# Fitting a nanobody to Syd

A lone tryptophan, set in a helix, stands out on one patch of Syd, a protein from Idiomarina loihiensis. Around it, helices, strands and loops offer a mix of charged, polar and greasy side chains. Our binder is a 121-residue nanobody, whose three variable loops are called CDR1, CDR2 and CDR3.

The target sequence: MKTLEESIDALMTRYKENVPVRYTEYVEEWNSPIYGTVIDENTVEWTPCRQPEALNFDDLESALEMSFHQSIKTLFGRWYAGDLALDYQGHTISLLQTQSAEDGERLLENITGHILMKRRLKQPETVFIGLGSEDDGLLVTIDNQSGAVGLEWVGKEQHDVLSDSLAAWLDNCQPQVETDKNS

The starting nanobody: EVQLVESGGGLVQAGGSLRLFCAASGFTVSDNYMAWLRQAPGKRREWVALIHASGRTDYADSVKDRFTISRDNAKNTVSLQMNSLKPEDTAIYFCAAKTTFRFRKTEYDYWGQGTQVTVSS

Here is the predicted structure of the unmutated complex.
Amino acid sequence: MKTLEESIDALMTRYKENVPVRYTEYVEEWNSPIYGTVIDENTVEWTPCRQPEALNFDDLESALEMSFHQSIKTLFGRWYAGDLALDYQGHTISLLQTQSAEDGERLLENITGHILMKRRLKQPETVFIGLGSEDDGLLVTIDNQSGAVGLEWVGKEQHDVLSDSLAAWLDNCQPQVETDKNS
Amino acid sequence: EVQLVESGGGLVQAGGSLRLFCAASGFTVSDNYMAWLRQAPGKRREWVALIHASGRTDYADSVKDRFTISRDNAKNTVSLQMNSLKPEDTAIYFCAAKTTFRFRKTEYDYWGQGTQVTVSS
Repeated sequence: MKTLEESIDALMTRYKENVPVRYTEYVEEWNSPIYGTVIDENTVEWTPCRQPEALNFDDLESALEMSFHQSIKTLFGRWYAGDLALDYQGHTISLLQTQSAEDGERLLENITGHILMKRRLKQPETVFIGLGSEDDGLLVTIDNQSGAVGLEWVGKEQHDVLSDSLAAWLDNCQPQVETDKNS
Repeated sequence: EVQLVESGGGLVQAGGSLRLFCAASGFTVSDNYMAWLRQAPGKRREWVALIHASGRTDYADSVKDRFTISRDNAKNTVSLQMNSLKPEDTAIYFCAAKTTFRFRKTEYDYWGQGTQVTVSS
């Protein structure tokens, strides 16, 4: 039985093997620990690296008077990485990651906004972990109470449960590999 | 279909005050990052003030302590109270919004048409 940590690490390994050169937006002032060779003014190669200290949810949990599901904390607290372009059952997903400690602070502020929205709408609290690549506002989320991974439109409840757990869901995601166009 | 419509601009004397409003439709202001930016003639657009979905506010140094961003969730509006206006505050002021799930993106997703503020000396 794989732990969530093992599933995340296995996914990162598969990603590096299947996407051997990885690109993300270059923002010079961010000076992210994942940045490698700068390609041009907007593009940099990146390599994932372990967070030296996991992103800390304690202050946010206190402020919101809630506990986040452990899978959410583990997902966003293990690696610094670019977003991962994944395939799940033929659907394109961008799995969110943080690229630095400062990026983590931005993530937590945005999670706050999402939770406050769910509370205003009286919906089950979820946390976004991924985006549908072609659809604005289609999120992959974790239900905070159950840990279930599902799809939801912004402002709506999960309409499609993809997996009972993040670890199982990640084990069924495959990296999207850029292919040469031979036409 | 998201729309942002600014209002409240006009001509005001230096040292005066003005309040701008941004009415939103197609989304809820409290669920998003809402910002005011401005563009003076011949200059780049610069941010002025930001209100986070959480309610936290941030200001550009040039307007800190003179401008106040706020929101009215019942009316789905954001406002910018501008006090102690200076001629260098003359610009077109834009309301802009960014969604919470694009936390790393530095550019705003939605923009209003802008409203002119002119501060005479």

Every structure and binding effect here comes from computation rather than experiment. Residues are numbered sequentially along each chain, not by an antibody scheme. Each step makes one change to the reference, the best design so far. At first that is the starting nanobody, which has no reliably predicted position on Syd.

1. Would ordering F101K give us a better binder? No, the prediction is a worse one. This CDR3 change trades an aromatic ring for a flexible, positively charged chain. Neither version can be placed on Syd with confidence, so contacts cannot explain the drop.

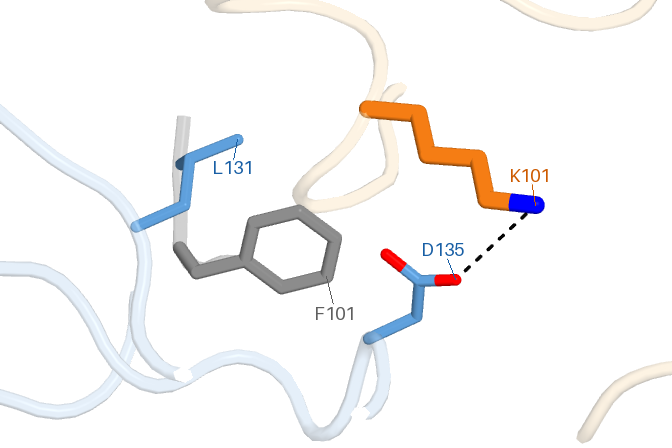
F101K near Syd's L131 and D135, with the old binder laid onto the new pose, the old side chain gray, the new one orange and target residues blue. These views use one predicted model apiece and draw its polar contacts as dashes; a bond that most other predictions lack is treated as absent in the text.

2. Does S30D strengthen the nanobody's hold on Syd? No, predicted binding gets weaker. A small, neutral CDR1 side chain becomes an acid, but the pose remains uncertain and so does the cause. The starting design is still the reference.

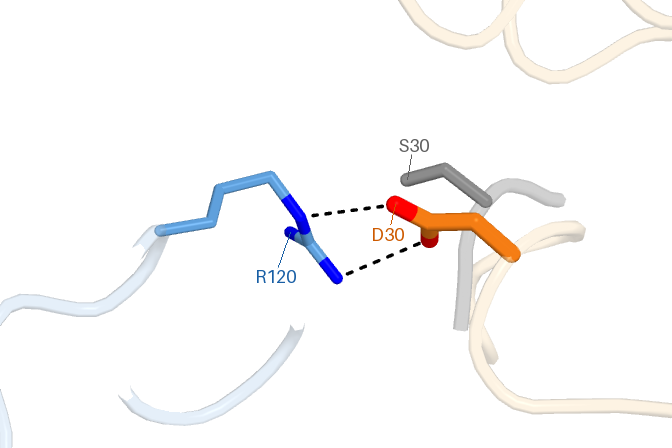
S30D, shown with Syd's R120.

3. Does F101Y reduce binding? No, it is predicted to increase it. With one added hydroxyl, the nanobody takes up a credible pose, its Y101 resting against Syd's F128, L131 and L139 in the strands and V154 in a loop. That greasy surface suits an aromatic ring, though packing alone does not explain why tyrosine beats phenylalanine. F101Y joins the reference.

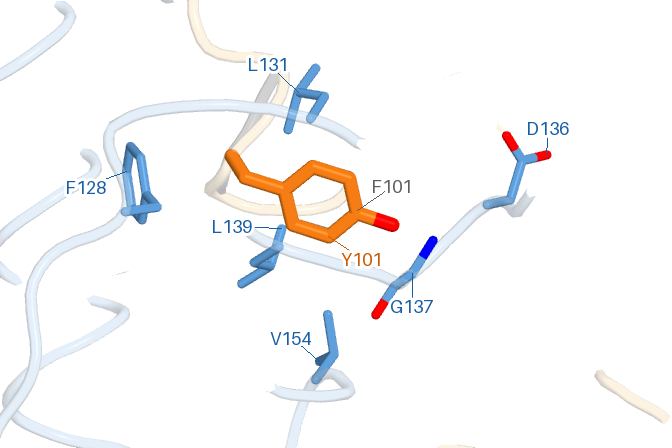
F101Y among Syd's F128, L131, L139 and V154.

4. Is T100S a good idea or a bad one? A bad one: computed binding drops. In the reference, T100 of CDR3 leans on Syd's helical N110. Serine keeps the hydroxyl but lacks a methyl group, and the pose becomes unreliable, which suggests that the extra bulk helps seat the loop.

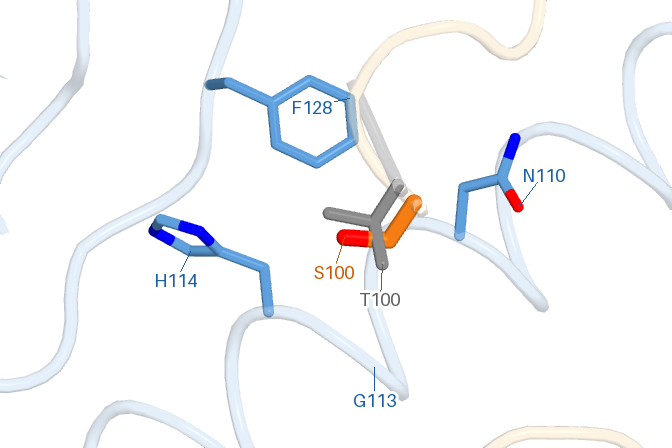
T100S beside Syd's N110, G113, H114 and F128.

5. Is binding impaired by T100D? Yes, and severely, by the prediction. Where threonine touched Syd's N110, aspartate leaves no dependable pose to inspect. One plausible reason is the cost of pulling a charged group out of water without a partner to balance it. Threonine stays.

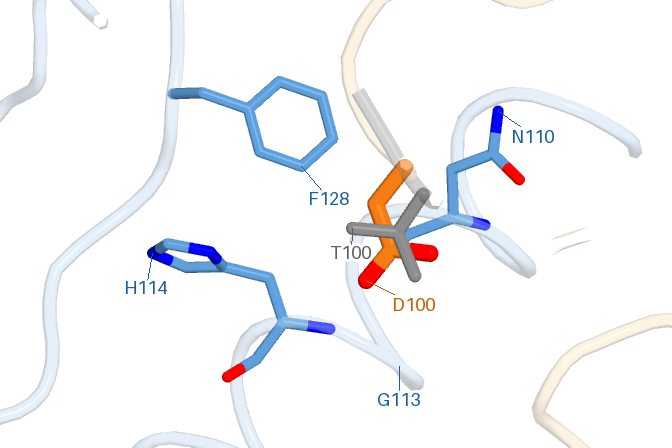
T100D, with Syd's N110, G113, H114 and F128.

6. True or false: T100M strengthens binding? False; modelled binding is essentially unchanged. Methionine extends the packing from Syd's N110 to G113 and H114, and its backbone hydrogen-bonds to N110. The pose shifts, too: the nanobody's Y101 gains a hydrogen bond to Syd's H114, and its R44 forms a salt bridge with Syd's E29 and touches E41. Meanwhile, the nanobody's D31 loses Syd's M117 and R120, and its Y33 stops packing against Syd's N110. Gains and losses seem to cancel, and the reference stands.

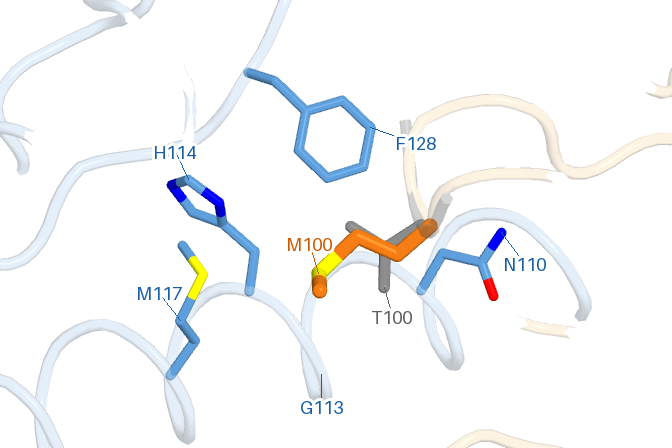
T100M alongside Syd's N110, G113, H114, M117 and F128.

7. Would ordering T100I get us a better binder than we have now? Yes, a far better one is predicted. Isoleucine keeps the contact with Syd's N110, adds a backbone hydrogen bond to it and reaches H114. The nanobody's Y101 now both touches and hydrogen-bonds to that histidine, and its S54 meets Syd's T112, although its F103 leaves Syd's N110. Isoleucine branches near the backbone like threonine but is nonpolar like methionine, and having both traits may be why it outdoes either. T100I is carried forward.

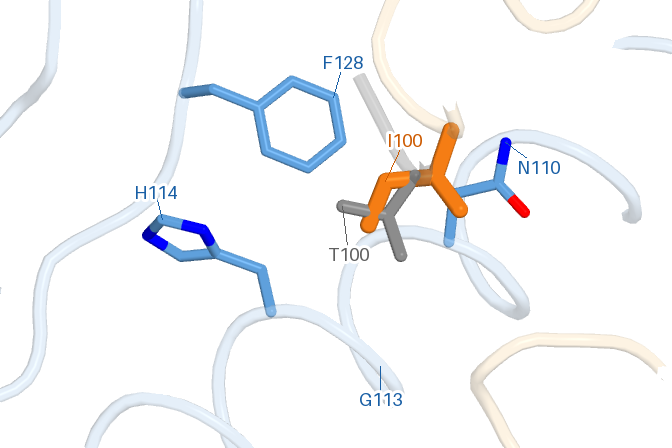
T100I next to Syd's N110, G113, H114 and F128.

8. Does F103G tighten the grip on Syd? No, binding is expected to weaken. The CDR3 phenylalanine lies against Syd's L96, D103 and L107, whereas glycine only grazes Syd's E25 and R106. New hydrogen bonds from the nanobody's H52, R102 and R104 apparently cannot make up for the missing ring, and glycine may also loosen the loop.

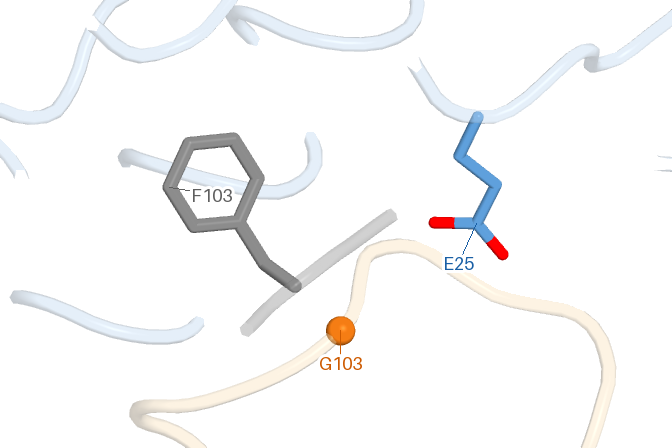
F103G near Syd's E25, with the old binder overlaid on the new pose.

9. Does Y101F reduce binding, now that isoleucine is next door? Yes, predicted binding falls sharply. Phenylalanine covers the same Syd residues, plus L131, but cannot hydrogen-bond to H114. Elsewhere, the nanobody's Y33 lets go of Syd's N110, and its F103 loses Syd's L96. In this setting, the hydroxyl seems to help align the wider interface. The reference keeps tyrosine.

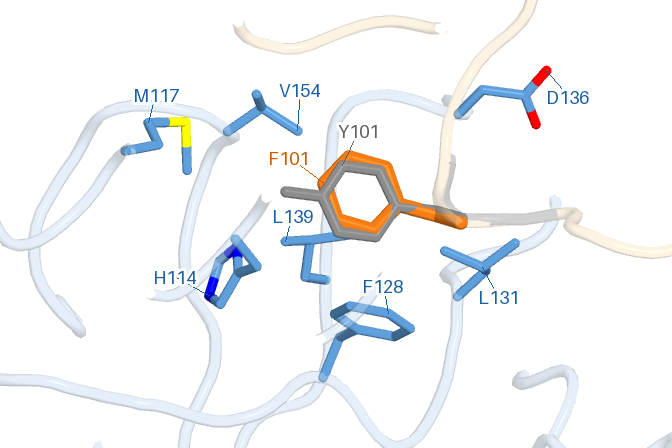
Y101F among Syd's H114, F128, L131, L139 and V154.

10. How about F103R: good idea or bad? Bad idea; predicted affinity drops. Arginine gives up the ring's contacts with Syd's L96 and L107. It instead touches Syd's W30 and Q99, forms salt bridges with D83 and D103, and hydrogen-bonds to the Q97 backbone. But the nanobody's own R104 already held Syd's W30, D83 and Q97, and now loses them. The newcomer thus appears largely to displace its neighbor, while sitting close to the like charge of Syd's R106.

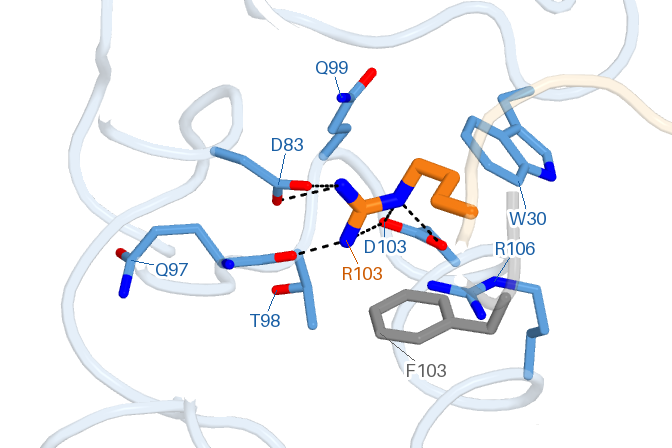
F103R with Syd's W30, D83, Q97, Q99, D103 and R106.

11. Is binding impaired by F103W? Not at all; it is enhanced in the model. Tryptophan retains phenylalanine's contacts with Syd's L96, D103 and L107, and adds packing against Syd's R106 and a hydrogen bond to D103. A larger ring with an NH donor looks well matched to a spot where leucines adjoin an acid. F103W enters the reference.

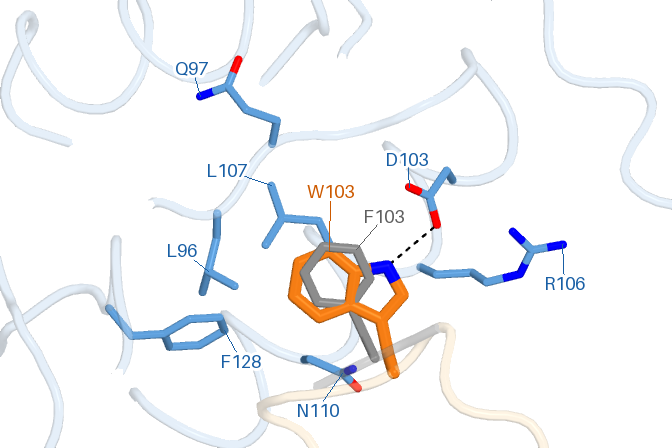
F103W among Syd's L96, D103, R106 and L107.

12. True or false: R56N improves binding? False; computed binding hardly moves. This CDR2 arginine touches Syd's E109 without forming a salt bridge, and asparagine keeps the contact while adding a hydrogen bond. At Syd's N110, the nanobody's H52 takes over from its Y33. It looks like an even trade, and R56 stays.

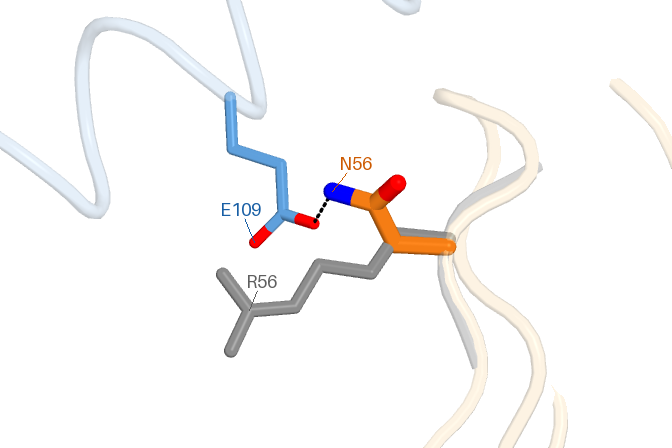
R56N beside Syd's E109.

13. Would ordering R102N buy us a better binder? No, the prediction is an equivalent one. The CDR3 arginine rests on Syd's L131, which the shorter asparagine only brushes. The nanobody's T106 picks up Syd's E25 and V27, while its H52, S54 and R56 lose their packing against Syd's E109. These shifts may offset each other, and the change is not kept.

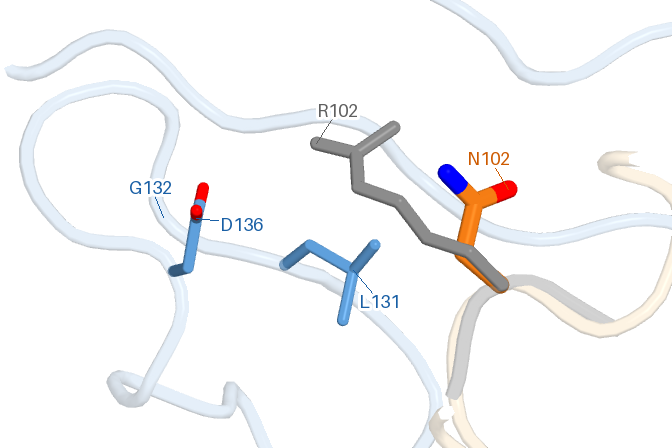
R102N near Syd's L131, G132 and D136.

14. Does D31Y strengthen the hold on Syd? No, predicted binding stays roughly where it was. Tyrosine in CDR1 keeps aspartate's contact with Syd's M117 but forfeits the salt bridge to R120. The nanobody's A53 gains Syd's G113, while its Y33 and I100 lose packing against Syd's N110 and H114, respectively. The salt bridge appears replaceable, but with no net gain, D31 remains.

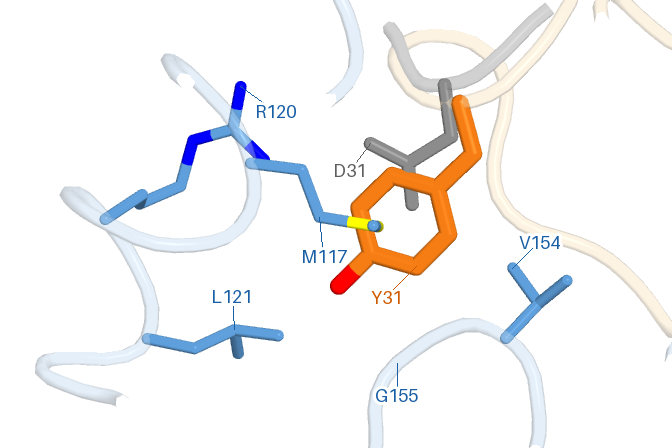
D31Y with Syd's M117, R120, L121 and V154.

The best design of the series is the one from step 11, T100I/F101Y/F103W. It has a confidently modelled interface and is predicted to bind far better than the start.

Its sequence: EVQLVESGGGLVQAGGSLRLFCAASGFTVSDNYMAWLRQAPGKRREWVALIHASGRTDYADSVKDRFTISRDNAKNTVSLQMNSLKPEDTAIYFCAAKTIYRWRKTEYDYWGQGTQVTVSS

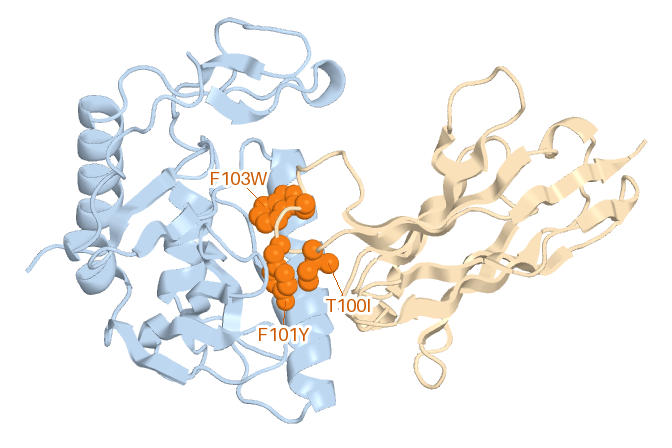
The whole final complex, with Syd pale blue, the nanobody pale orange and the T100I/F101Y/F103W side chains as orange spheres.

So what does Syd want from a binder? The predictions favor an interface carried by CDR3. At nanobody position 100, they prefer branched, nonpolar isoleucine against Syd's N110 and H114. At 101 they prefer tyrosine, with its ring on Syd's F128, L139 and V154 and its hydroxyl available to H114. At 103 they prefer tryptophan, which covers Syd's L96 and L107 while hydrogen-bonding to D103. The nanobody's R104 pairs with Syd's D83 and D103, though it is never varied here.

Nanobody positions 31, 56 and 102 each tolerate the one substitute tried. The predictions argue against serine and especially aspartate at 100, dropping the hydroxyl at 101, and glycine or arginine at 103. Lysine at 101 and aspartate at 30 also fare worse, without a reliable pose to show why. Overall, the favored side chains cover Syd's greasy surfaces while satisfying the polar groups beside them.